# Fitting an antibody Fv to a HicB family antitoxin

The surface this antibody covers on its target, a HicB family antitoxin from a type II toxin-antitoxin system, runs from a pair of strands and their adjoining loops onto the face of a helix. It is rich in acidic side chains, with a small nonpolar patch along the helix.

Target sequence: MRFKVVLEKEEDGGYSVHVPALPGCHTQGDNREEALMNAKEAIECYLEGLEKDKKSLESLPKIDIVTVAV

Starting Fv: VH: QVQLVQSGAEVKKPGASVKVSCKASGYTFKSYPRGWFRQAPGQGLEWIGDIQLKSGVTNYNEIFKGKATMTADTSTNTAYMELSSLRSEDTAVYYCSRERNLRVFAYWGQGTLVTVSS VL: DIQMTQRPDSLSASVGDRVTMSCKSSQSISGGFFLGNALTWYQQKPGQPPKLLIYWTSRRASGVPDRFSGSGSGTDFTFTISSLQPEDIATYYCQNYYNNIYTFGQGTKVEIK

Co-folded model of the target and the binder:
Amino acid sequence: MRFKVVLEKEEDGGYSVHVPALPGCHTQGDNREEALMNAKEAIECYLEGLEKDKKSLESLPKIDIVTVAV
Amino acid sequence: QVQLVQSGAEVKKPGASVKVSCKASGYTFKSYPRGWFRQAPGQGLEWIGDIQLKSGVTNYNEIFKGKATMTADTSTNTAYMELSSLRSEDTAVYYCSRERNLRVFAYWGQGTLVTVSS
Amino acid sequence: DIQMTQRPDSLSASVGDRVTMSCKSSQSISGGFFLGNALTWYQQKPGQPPKLLIYWTSRRASGVPDRFSGSGSGTDFTFTISSLQPEDIATYYCQNYYNNIYTFGQGTKVEIK
């Protein structure tokens, strides 16, 4: 299963991360590799939480990420 | 790797204040909050609060509001916790800790014994 | 606010025994940060800071032997040492994270008889 993540590089180093398909799933890292590893763990924990609460991804808001030329 | 080194033991009289420091080594630490905890002799652990170094935003356990004040100096990678109006019940080992991912405190300082005696 | 109650307060077991202890929250801890069960287990030996063993109910921290495990949901959580070793003499604390509040249980002391 694959998820798109949004990385934002902080001015003083490090990254913030959020997962558009998973509301409230945020994490961070001191570098890109750490931020992506943390994002993977955060996504796994989120999905486990949904399963334990007997909810599915279908119960979450649908999102679409598109490109618009300007 | 994260290492947290706390300031040394303190002996204080009732009514005094104490400021404990917690210096982190070797990292960009602005992304991870610092937490403060206490453990009275023979007792369990209590969470005091946590602070985000970058924003300075604090989150206190309600019972420590007005007692503890957390600050940070990002230029030296150091978090501080000041306890005011000390009483004998405040005698404890005070720990600082740094979060890892998922709001879990994984890296701990060695502890600072604060003794409050008449 | 949530209170965490551990049982037993202490136990004594032989090397090689399976050791189980429980942690019960006063309210369900589902639906907090990440919608999951943010329940953590720490080991603390005398004169040392706590050591993270288990986080998010069942995830082992890096370098933690696989004899340590956690499970549970809702209000009832279990921590197990599958084969007790001499170096496992310690006090074990559960800790909940919910609504930006961290709450510890009172601890379970494990001794070798």

All structures and binding outcomes here are computed predictions, with no affinity measurement behind them. Binder residues are marked HC for the heavy chain or LC for the light chain, unmarked residues belong to the target, and numbering is sequential along each chain.

At the outset, HC CDR-H1 and CDR-H2 lie over the strands and loops, while HC CDR-H3 reaches between target Thr27 and the helix. The LC follows that helix from Glu41 to Glu48. Each mutant is made from and compared with the incumbent, the best design so far.

## 1. LC Arg59Tyr

The predicted binding verdict on LC Arg59Tyr is much worse. The arginine, in CDR-L2, forms salt bridges with target Glu44 and Glu48, a helical turn apart, and rests against Cys45. With tyrosine, the complex has no reliable modelled arrangement, so there are no new contacts to read. Removing a positive charge beside these glutamates is the likely cost. The starting design remains the incumbent.

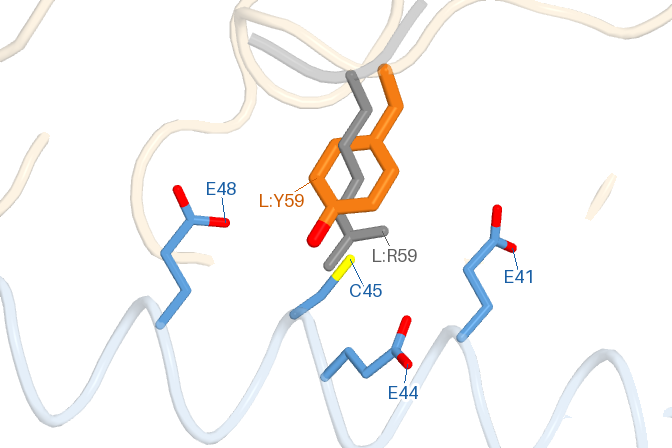
LC Arg59Tyr, with the old side chain in gray, the new one in orange, and target Glu41, Glu44, Cys45 and Glu48 in blue. Here and below, any dashes link polar atoms that lie close in one sampled model; some don't hold up in repeat predictions, and the text doesn't count them.

## 2. LC Leu35Ile

With LC Leu35Ile, predicted affinity for the target is maintained. This CDR-L1 leucine leans on target Tyr46, whereas isoleucine, branched closer to the backbone, finds no lasting contact. That bit of packing apparently contributes little, and the edit is not kept.

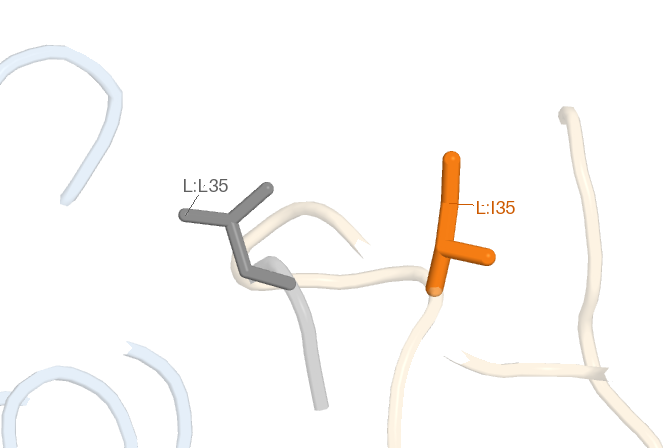
LC Leu35Ile, with the old binder laid onto the new pose and no target residue near enough to draw.

## 3. HC Ser31Asn, LC Phe34Leu and LC Gly36Tyr

In predicted binding, HC Ser31Asn with LC Phe34Leu and LC Gly36Tyr is neither a gain nor a loss. In CDR-H1, the asparagine grazes target Gln28 and Asp30 as the serine does, and Gly29 too. In CDR-L1, the leucine brushes Gly24 and Tyr46 where the phenylalanine has no stable partner, and LC position 36 stays unengaged. None of the new side chains takes a firm hold, which fits the outcome. The incumbent stands.

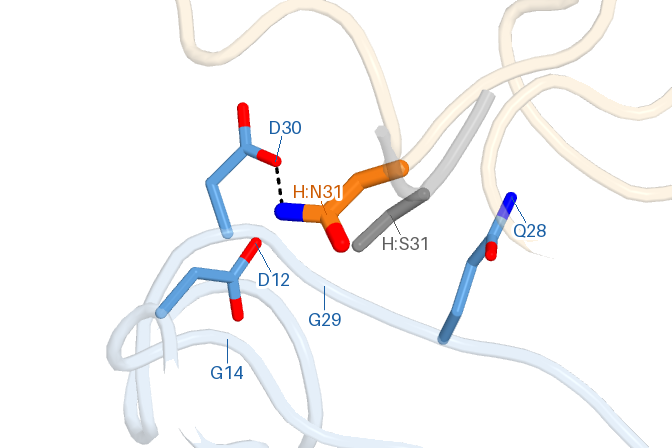
HC Ser31Asn beside target Asp12, Gly14, Gln28, Gly29 and Asp30.

## 4. HC Thr28Arg, HC Pro33Trp and LC Ser58Lys

The computed verdict on HC Thr28Arg, HC Pro33Trp and LC Ser58Lys together is improved binding. In CDR-H1, HC Thr28 only skims target Asp12, Gly13 and Asp30, while the arginine makes a backbone hydrogen bond to Asp30. Next door, HC Phe29 gains packing against Asp12. HC position 33 has no persistent target contact as either proline or tryptophan. In CDR-L2, the lysine just reaches Glu48, which the serine does not.

Added positive charge should suit this acidic surface, and replacing a proline may let CDR-H1 settle differently, but the contributions cannot be separated. All three edits pass into the new incumbent.

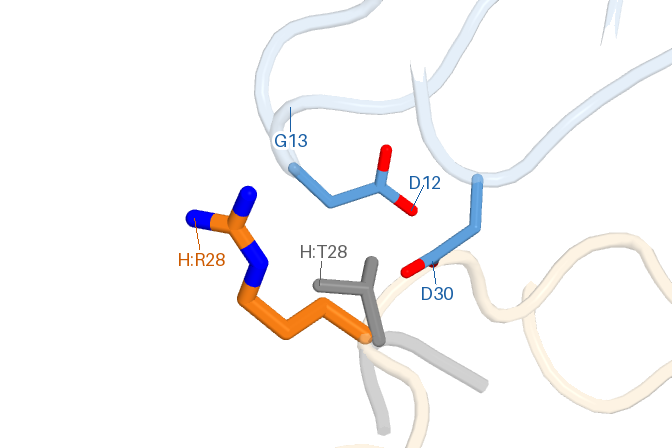
HC Thr28Arg with target Asp12, Gly13 and Asp30.

## 5. LC Arg59His

With LC Arg59His, predicted affinity falls sharply. Histidine lies against target Glu48 and hydrogen-bonds to it, but the arginine's salt bridges to Glu44 and Glu48 and its packing on Cys45 are gone. LC Asn37 also loses a hydrogen bond to Lys52. Shorter and mostly neutral, histidine probably cannot serve both glutamates, and arginine stays.

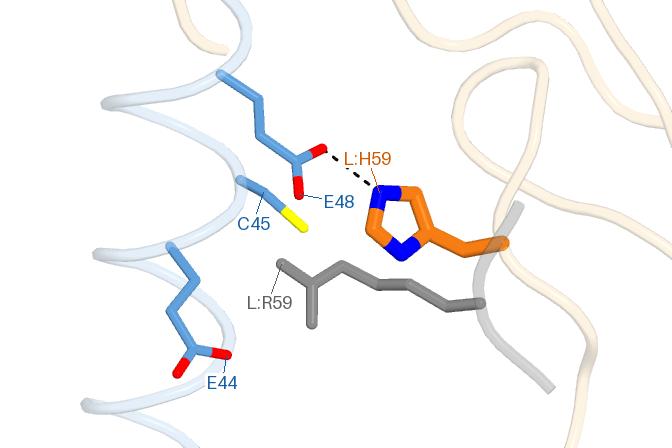
LC Arg59His facing target Glu44, Cys45 and Glu48.

## 6. HC Phe29Ser, HC Tyr32Gln and HC Leu102Asn

In modelled binding, HC Phe29Ser with HC Tyr32Gln and HC Leu102Asn is a long step backward. In the incumbent, HC Phe29 spreads over target Glu10, Asp12, Gly14, Tyr15, Gln28 and Asp30. HC Tyr32 lies on Gln28 and hydrogen-bonds to Glu34 and Asn38, and HC Leu102, in CDR-H3, covers Glu41, Ala42 and Cys45.

The mutant cannot be placed on the target with confidence. Smaller polar side chains plausibly strip packing from both loops at once, though this result cannot apportion the blame. The edits are dropped.

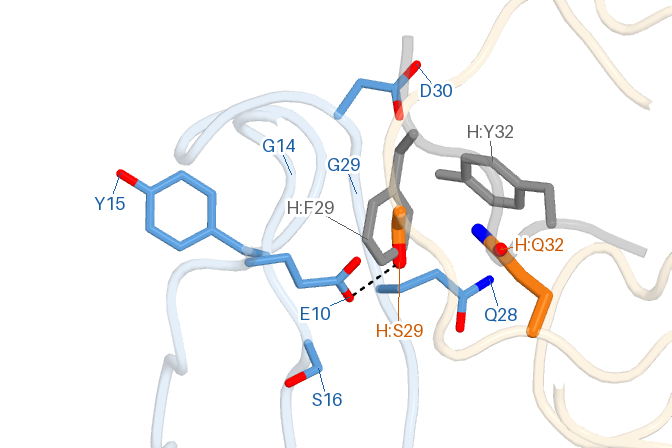
HC Phe29Ser and HC Tyr32Gln among target Glu10, Gly14, Tyr15, Ser16, Gln28, Gly29 and Asp30.

## 7. HC Asn101His

The predicted verdict on HC Asn101His is steady binding. At this CDR-H3 position, histidine preserves the hydrogen bonds to target Thr27 and Glu41 and the packing against Asn38, but not the bond to the Asn38 backbone. HC Tyr32 loses its own bond to Asn38, and HC Leu102 comes off Glu41 and Cys45, while LC Phe33 picks up Cys25. The retained polar contacts may explain the tolerance. The incumbent keeps asparagine.

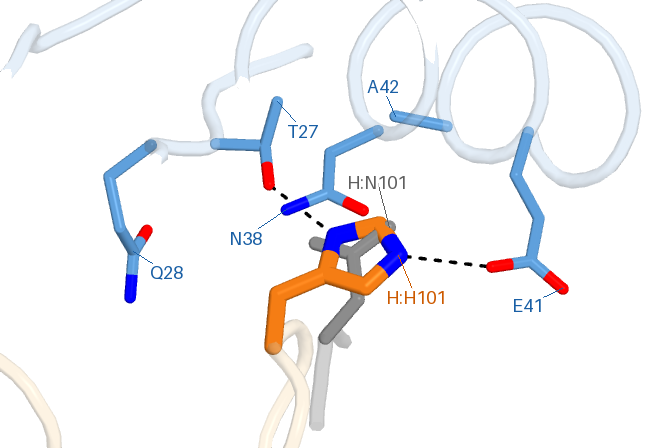
HC Asn101His with target Thr27, Gln28, Asn38, Glu41 and Ala42.

## 8. HC Tyr32Ser

With HC Tyr32Ser, computed affinity worsens. The tyrosine ties a target strand to the helix, lying on Gln28 while hydrogen-bonding to Glu34 and Asn38. Serine manages only a glancing contact with Gln28, and HC Phe29 slips off Asp12. A hydroxyl seems to be of little use here without the ring to carry it outward, so tyrosine is retained.

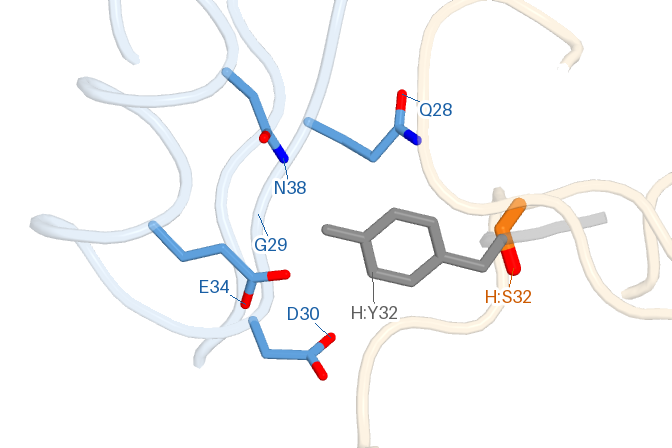
HC Tyr32Ser near target Gln28, Gly29, Asp30, Glu34 and Asn38.

## 9. HC Tyr32Leu

In terms of predicted binding, HC Tyr32Leu is a large step back from the incumbent. No trustworthy pose emerges, so the explanation rests on chemistry: leucine offers nonpolar bulk, but no flat face for target Gln28 and no hydroxyl for Glu34 and Asn38. Putting it among those polar groups may be why it fares worse than serine. It is discarded.

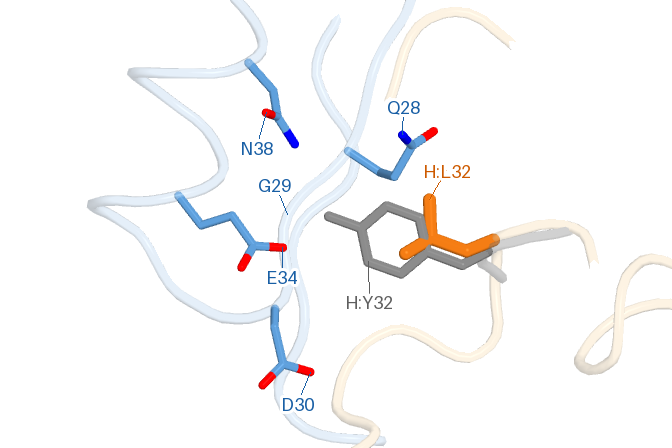
HC Tyr32Leu laid onto the earlier design's pose, with target Gln28, Gly29, Asp30, Glu34 and Asn38.

## 10. LC Phe33Gly

The modelled verdict on LC Phe33Gly is improved binding. The CDR-L1 phenylalanine sits against target Tyr46 and Leu50, and glycine holds no consistent contact in its place. Elsewhere, LC Trp56 gains a hydrogen bond to Glu48 and LC Asn37 loses its bond to Lys52.

That exchange does not readily explain a gain. Perhaps a less bulky, more flexible loop lets the LC seat better along the helix. This mutant becomes the incumbent.

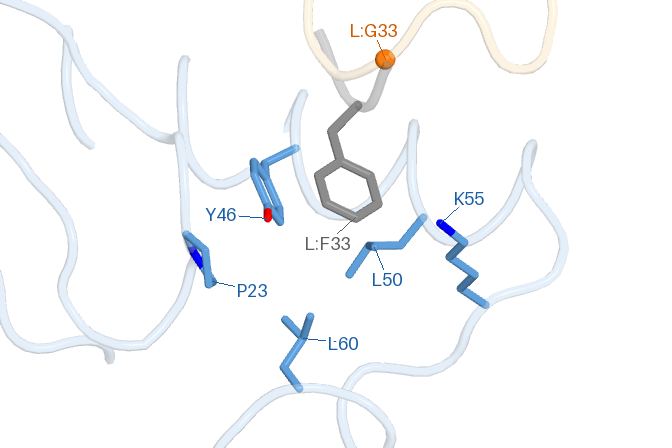
LC Phe33Gly with target Pro23, Tyr46, Leu50, Lys55 and Leu60.

## 11. LC Arg59Lys

With LC Arg59Lys, expected affinity for the target declines. Lysine keeps the salt bridge to target Glu44 but lets go of Glu48 and Cys45. LC Lys58 pairs with Glu48 instead, and LC Trp56 loses its hydrogen bond there. Charge alone seems to do only part of the job, probably because arginine's broad guanidinium spans the glutamates better than a compact amine. The incumbent is unchanged.

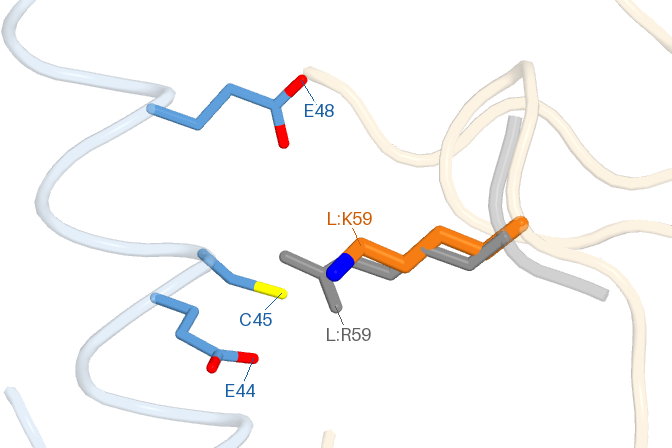
LC Arg59Lys beside target Glu44, Cys45 and Glu48.

## 12. HC Tyr32Gln

In predicted binding, HC Tyr32Gln on its own is a major step backward. Glutamine still lies against target Gln28 but makes no hydrogen bond to Glu34 or Asn38. HC Arg28 and HC Phe29 lose their backbone bonds to Asp30, and the latter its packing there, while HC Arg100 gains a backbone bond to Gln28.

The tyrosine, which stays, thus appears to position the surrounding CDR-H1 loop. This edit could by itself account for the decline in mutant 6, although that does not clear the other two.

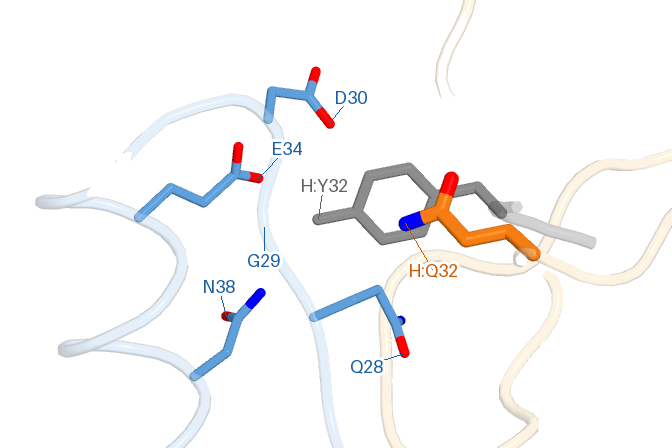
HC Tyr32Gln with target Gln28, Gly29, Asp30, Glu34 and Asn38.

## 13. LC Arg59Thr

The computed verdict on LC Arg59Thr is far weaker binding. Threonine keeps none of the arginine's contacts with target Glu44, Cys45 and Glu48, and LC Trp56 loses its bond to Glu48. New packing of HC Arg28 against Gly13 evidently does not compensate. Tyrosine, histidine and threonine all cost more than lysine, which suggests that a long, positive side chain is the main requirement. Arginine remains.

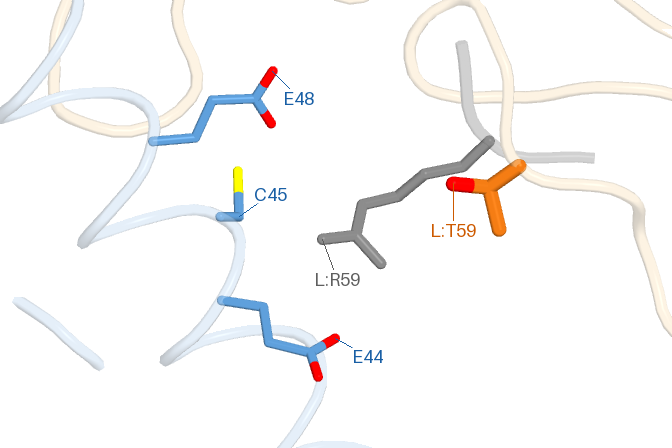
LC Arg59Thr opposite target Glu44, Cys45 and Glu48.

## 14. HC Lys30Glu

With HC Lys30Glu, modelled affinity worsens. The CDR-H1 lysine has a backbone hydrogen bond to target Asp12, which glutamate merely brushes. HC Lys54 gains a salt bridge to Asp12, but hydrogen bonds are lost from HC Arg28 to Asp30, LC Gly31 to Asp53 and LC Trp56 to Glu48. A carboxylate beside this acidic loop is probably repelled, shifting the Fv enough to disturb distant contacts. The edit is left behind.

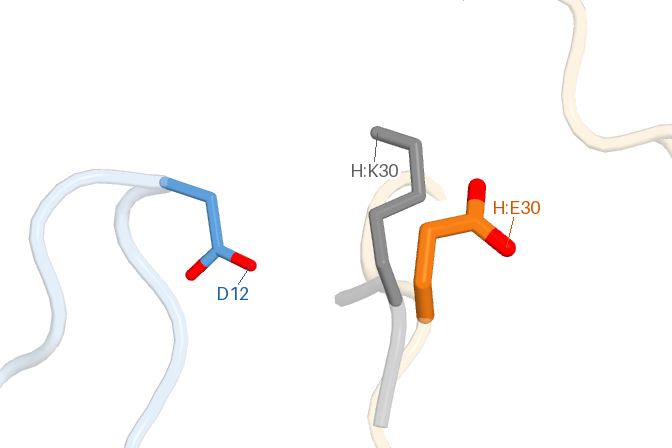
HC Lys30Glu next to target Asp12.

## 15. HC Phe29Thr

In terms of predicted binding, HC Phe29Thr is a large improvement over the incumbent. The phenylalanine covers a broad but rather polar patch that includes target Glu10, Asp12, Gln28 and Asp30. Threonine hydrogen-bonds to Glu10, fits against Gly29 and Asp30, and preserves the backbone bond to Asp30.

Its neighbours adjust too. HC Arg28 settles against Gly13, and HC Lys30 trades its backbone bond to Asp12 for one to Glu10 while forming a salt bridge with Asp12. HC Lys54 gives up its salt bridge to Glu10, and LC Arg59 its packing on Cys45. A small hydroxyl-bearing residue probably satisfies a carboxylate that the ring could only cover. The edit is carried forward.

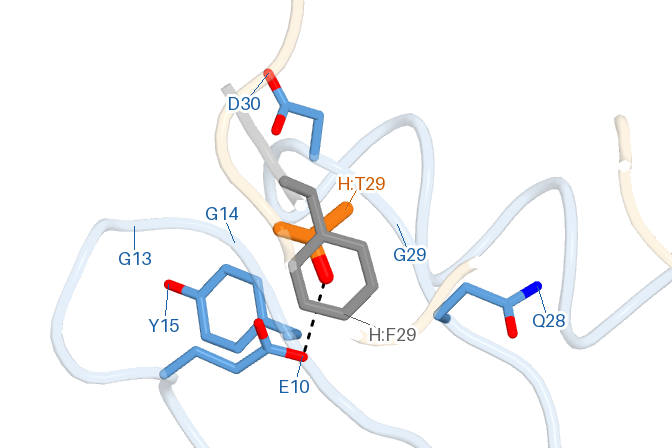
HC Phe29Thr among target Glu10, Gly13, Gly14, Tyr15, Gln28, Gly29 and Asp30.

## 16. LC Trp56Tyr

The predicted verdict on LC Trp56Tyr is essentially unchanged binding. The CDR-L2 tryptophan rests on target Cys45 and hydrogen-bonds to Glu48. Tyrosine lies against both and bonds to the Cys45 backbone instead. Either aromatic with a hydrogen-bond donor seems adequate, and the incumbent keeps tryptophan.

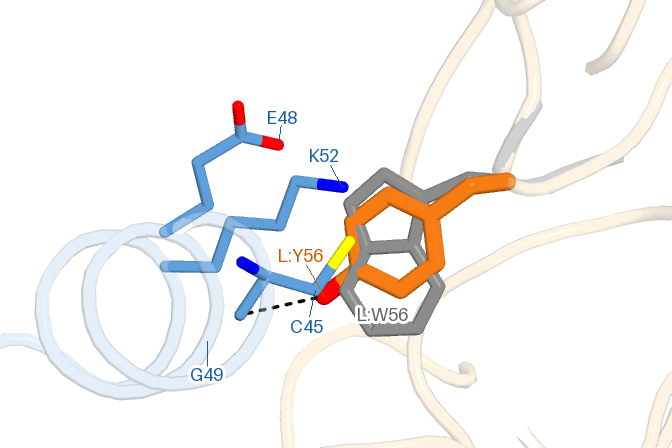
LC Trp56Tyr with target Cys45, Glu48, Gly49 and Lys52.

## The resulting design and what the target asks of a binder

The best design overall is mutant 15, which carries HC Thr28Arg, HC Phe29Thr, HC Pro33Trp, LC Phe33Gly and LC Ser58Lys. It is predicted to bind far better than the starting Fv, with a confidently modelled interface.

Final Fv: VH: QVQLVQSGAEVKKPGASVKVSCKASGYRTKSYWRGWFRQAPGQGLEWIGDIQLKSGVTNYNEIFKGKATMTADTSTNTAYMELSSLRSEDTAVYYCSRERNLRVFAYWGQGTLVTVSS VL: DIQMTQRPDSLSASVGDRVTMSCKSSQSISGGGFLGNALTWYQQKPGQPPKLLIYWTKRRASGVPDRFSGSGSGTDFTFTISSLQPEDIATYYCQNYYNNIYTFGQGTKVEIK

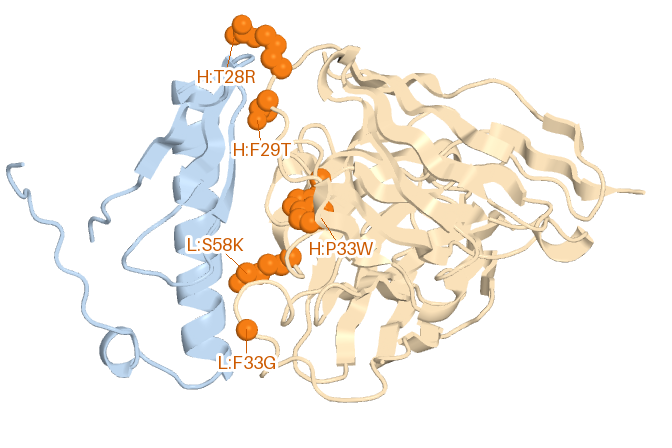
The whole final complex, with the target in pale blue, the binder in pale orange and the side chains that differ from the start as orange spheres.

Along the helix, the predictions favor long, positive side chains. Arginine at LC 59 outperforms every replacement tried, and in the final model it pairs with target Glu41, Glu44 and Glu48, supported by HC Arg100 at Glu41 and LC Lys58 at Glu48. LC position 56 accepts tryptophan or tyrosine, and HC position 101 accepts asparagine or histidine for bonding to Thr27 and Glu41. HC Leu102 and LC Phe34 cover the nonpolar patch around Ala42 and Cys45, though neither is tested alone.

Over the strands and loops, the predictions favor tyrosine at HC 32 to link Gln28 with Glu34 and Asn38, small polar threonine over phenylalanine at HC 29, and lysine over glutamate at HC 30. They argue against neutral residues at LC 59, against giving up the ring of HC Tyr32, and against negative charge beside Asp12. Nor is bulk worth keeping merely because it touches the target: at both HC 29 and LC 33, a smaller residue is favored over a phenylalanine that does.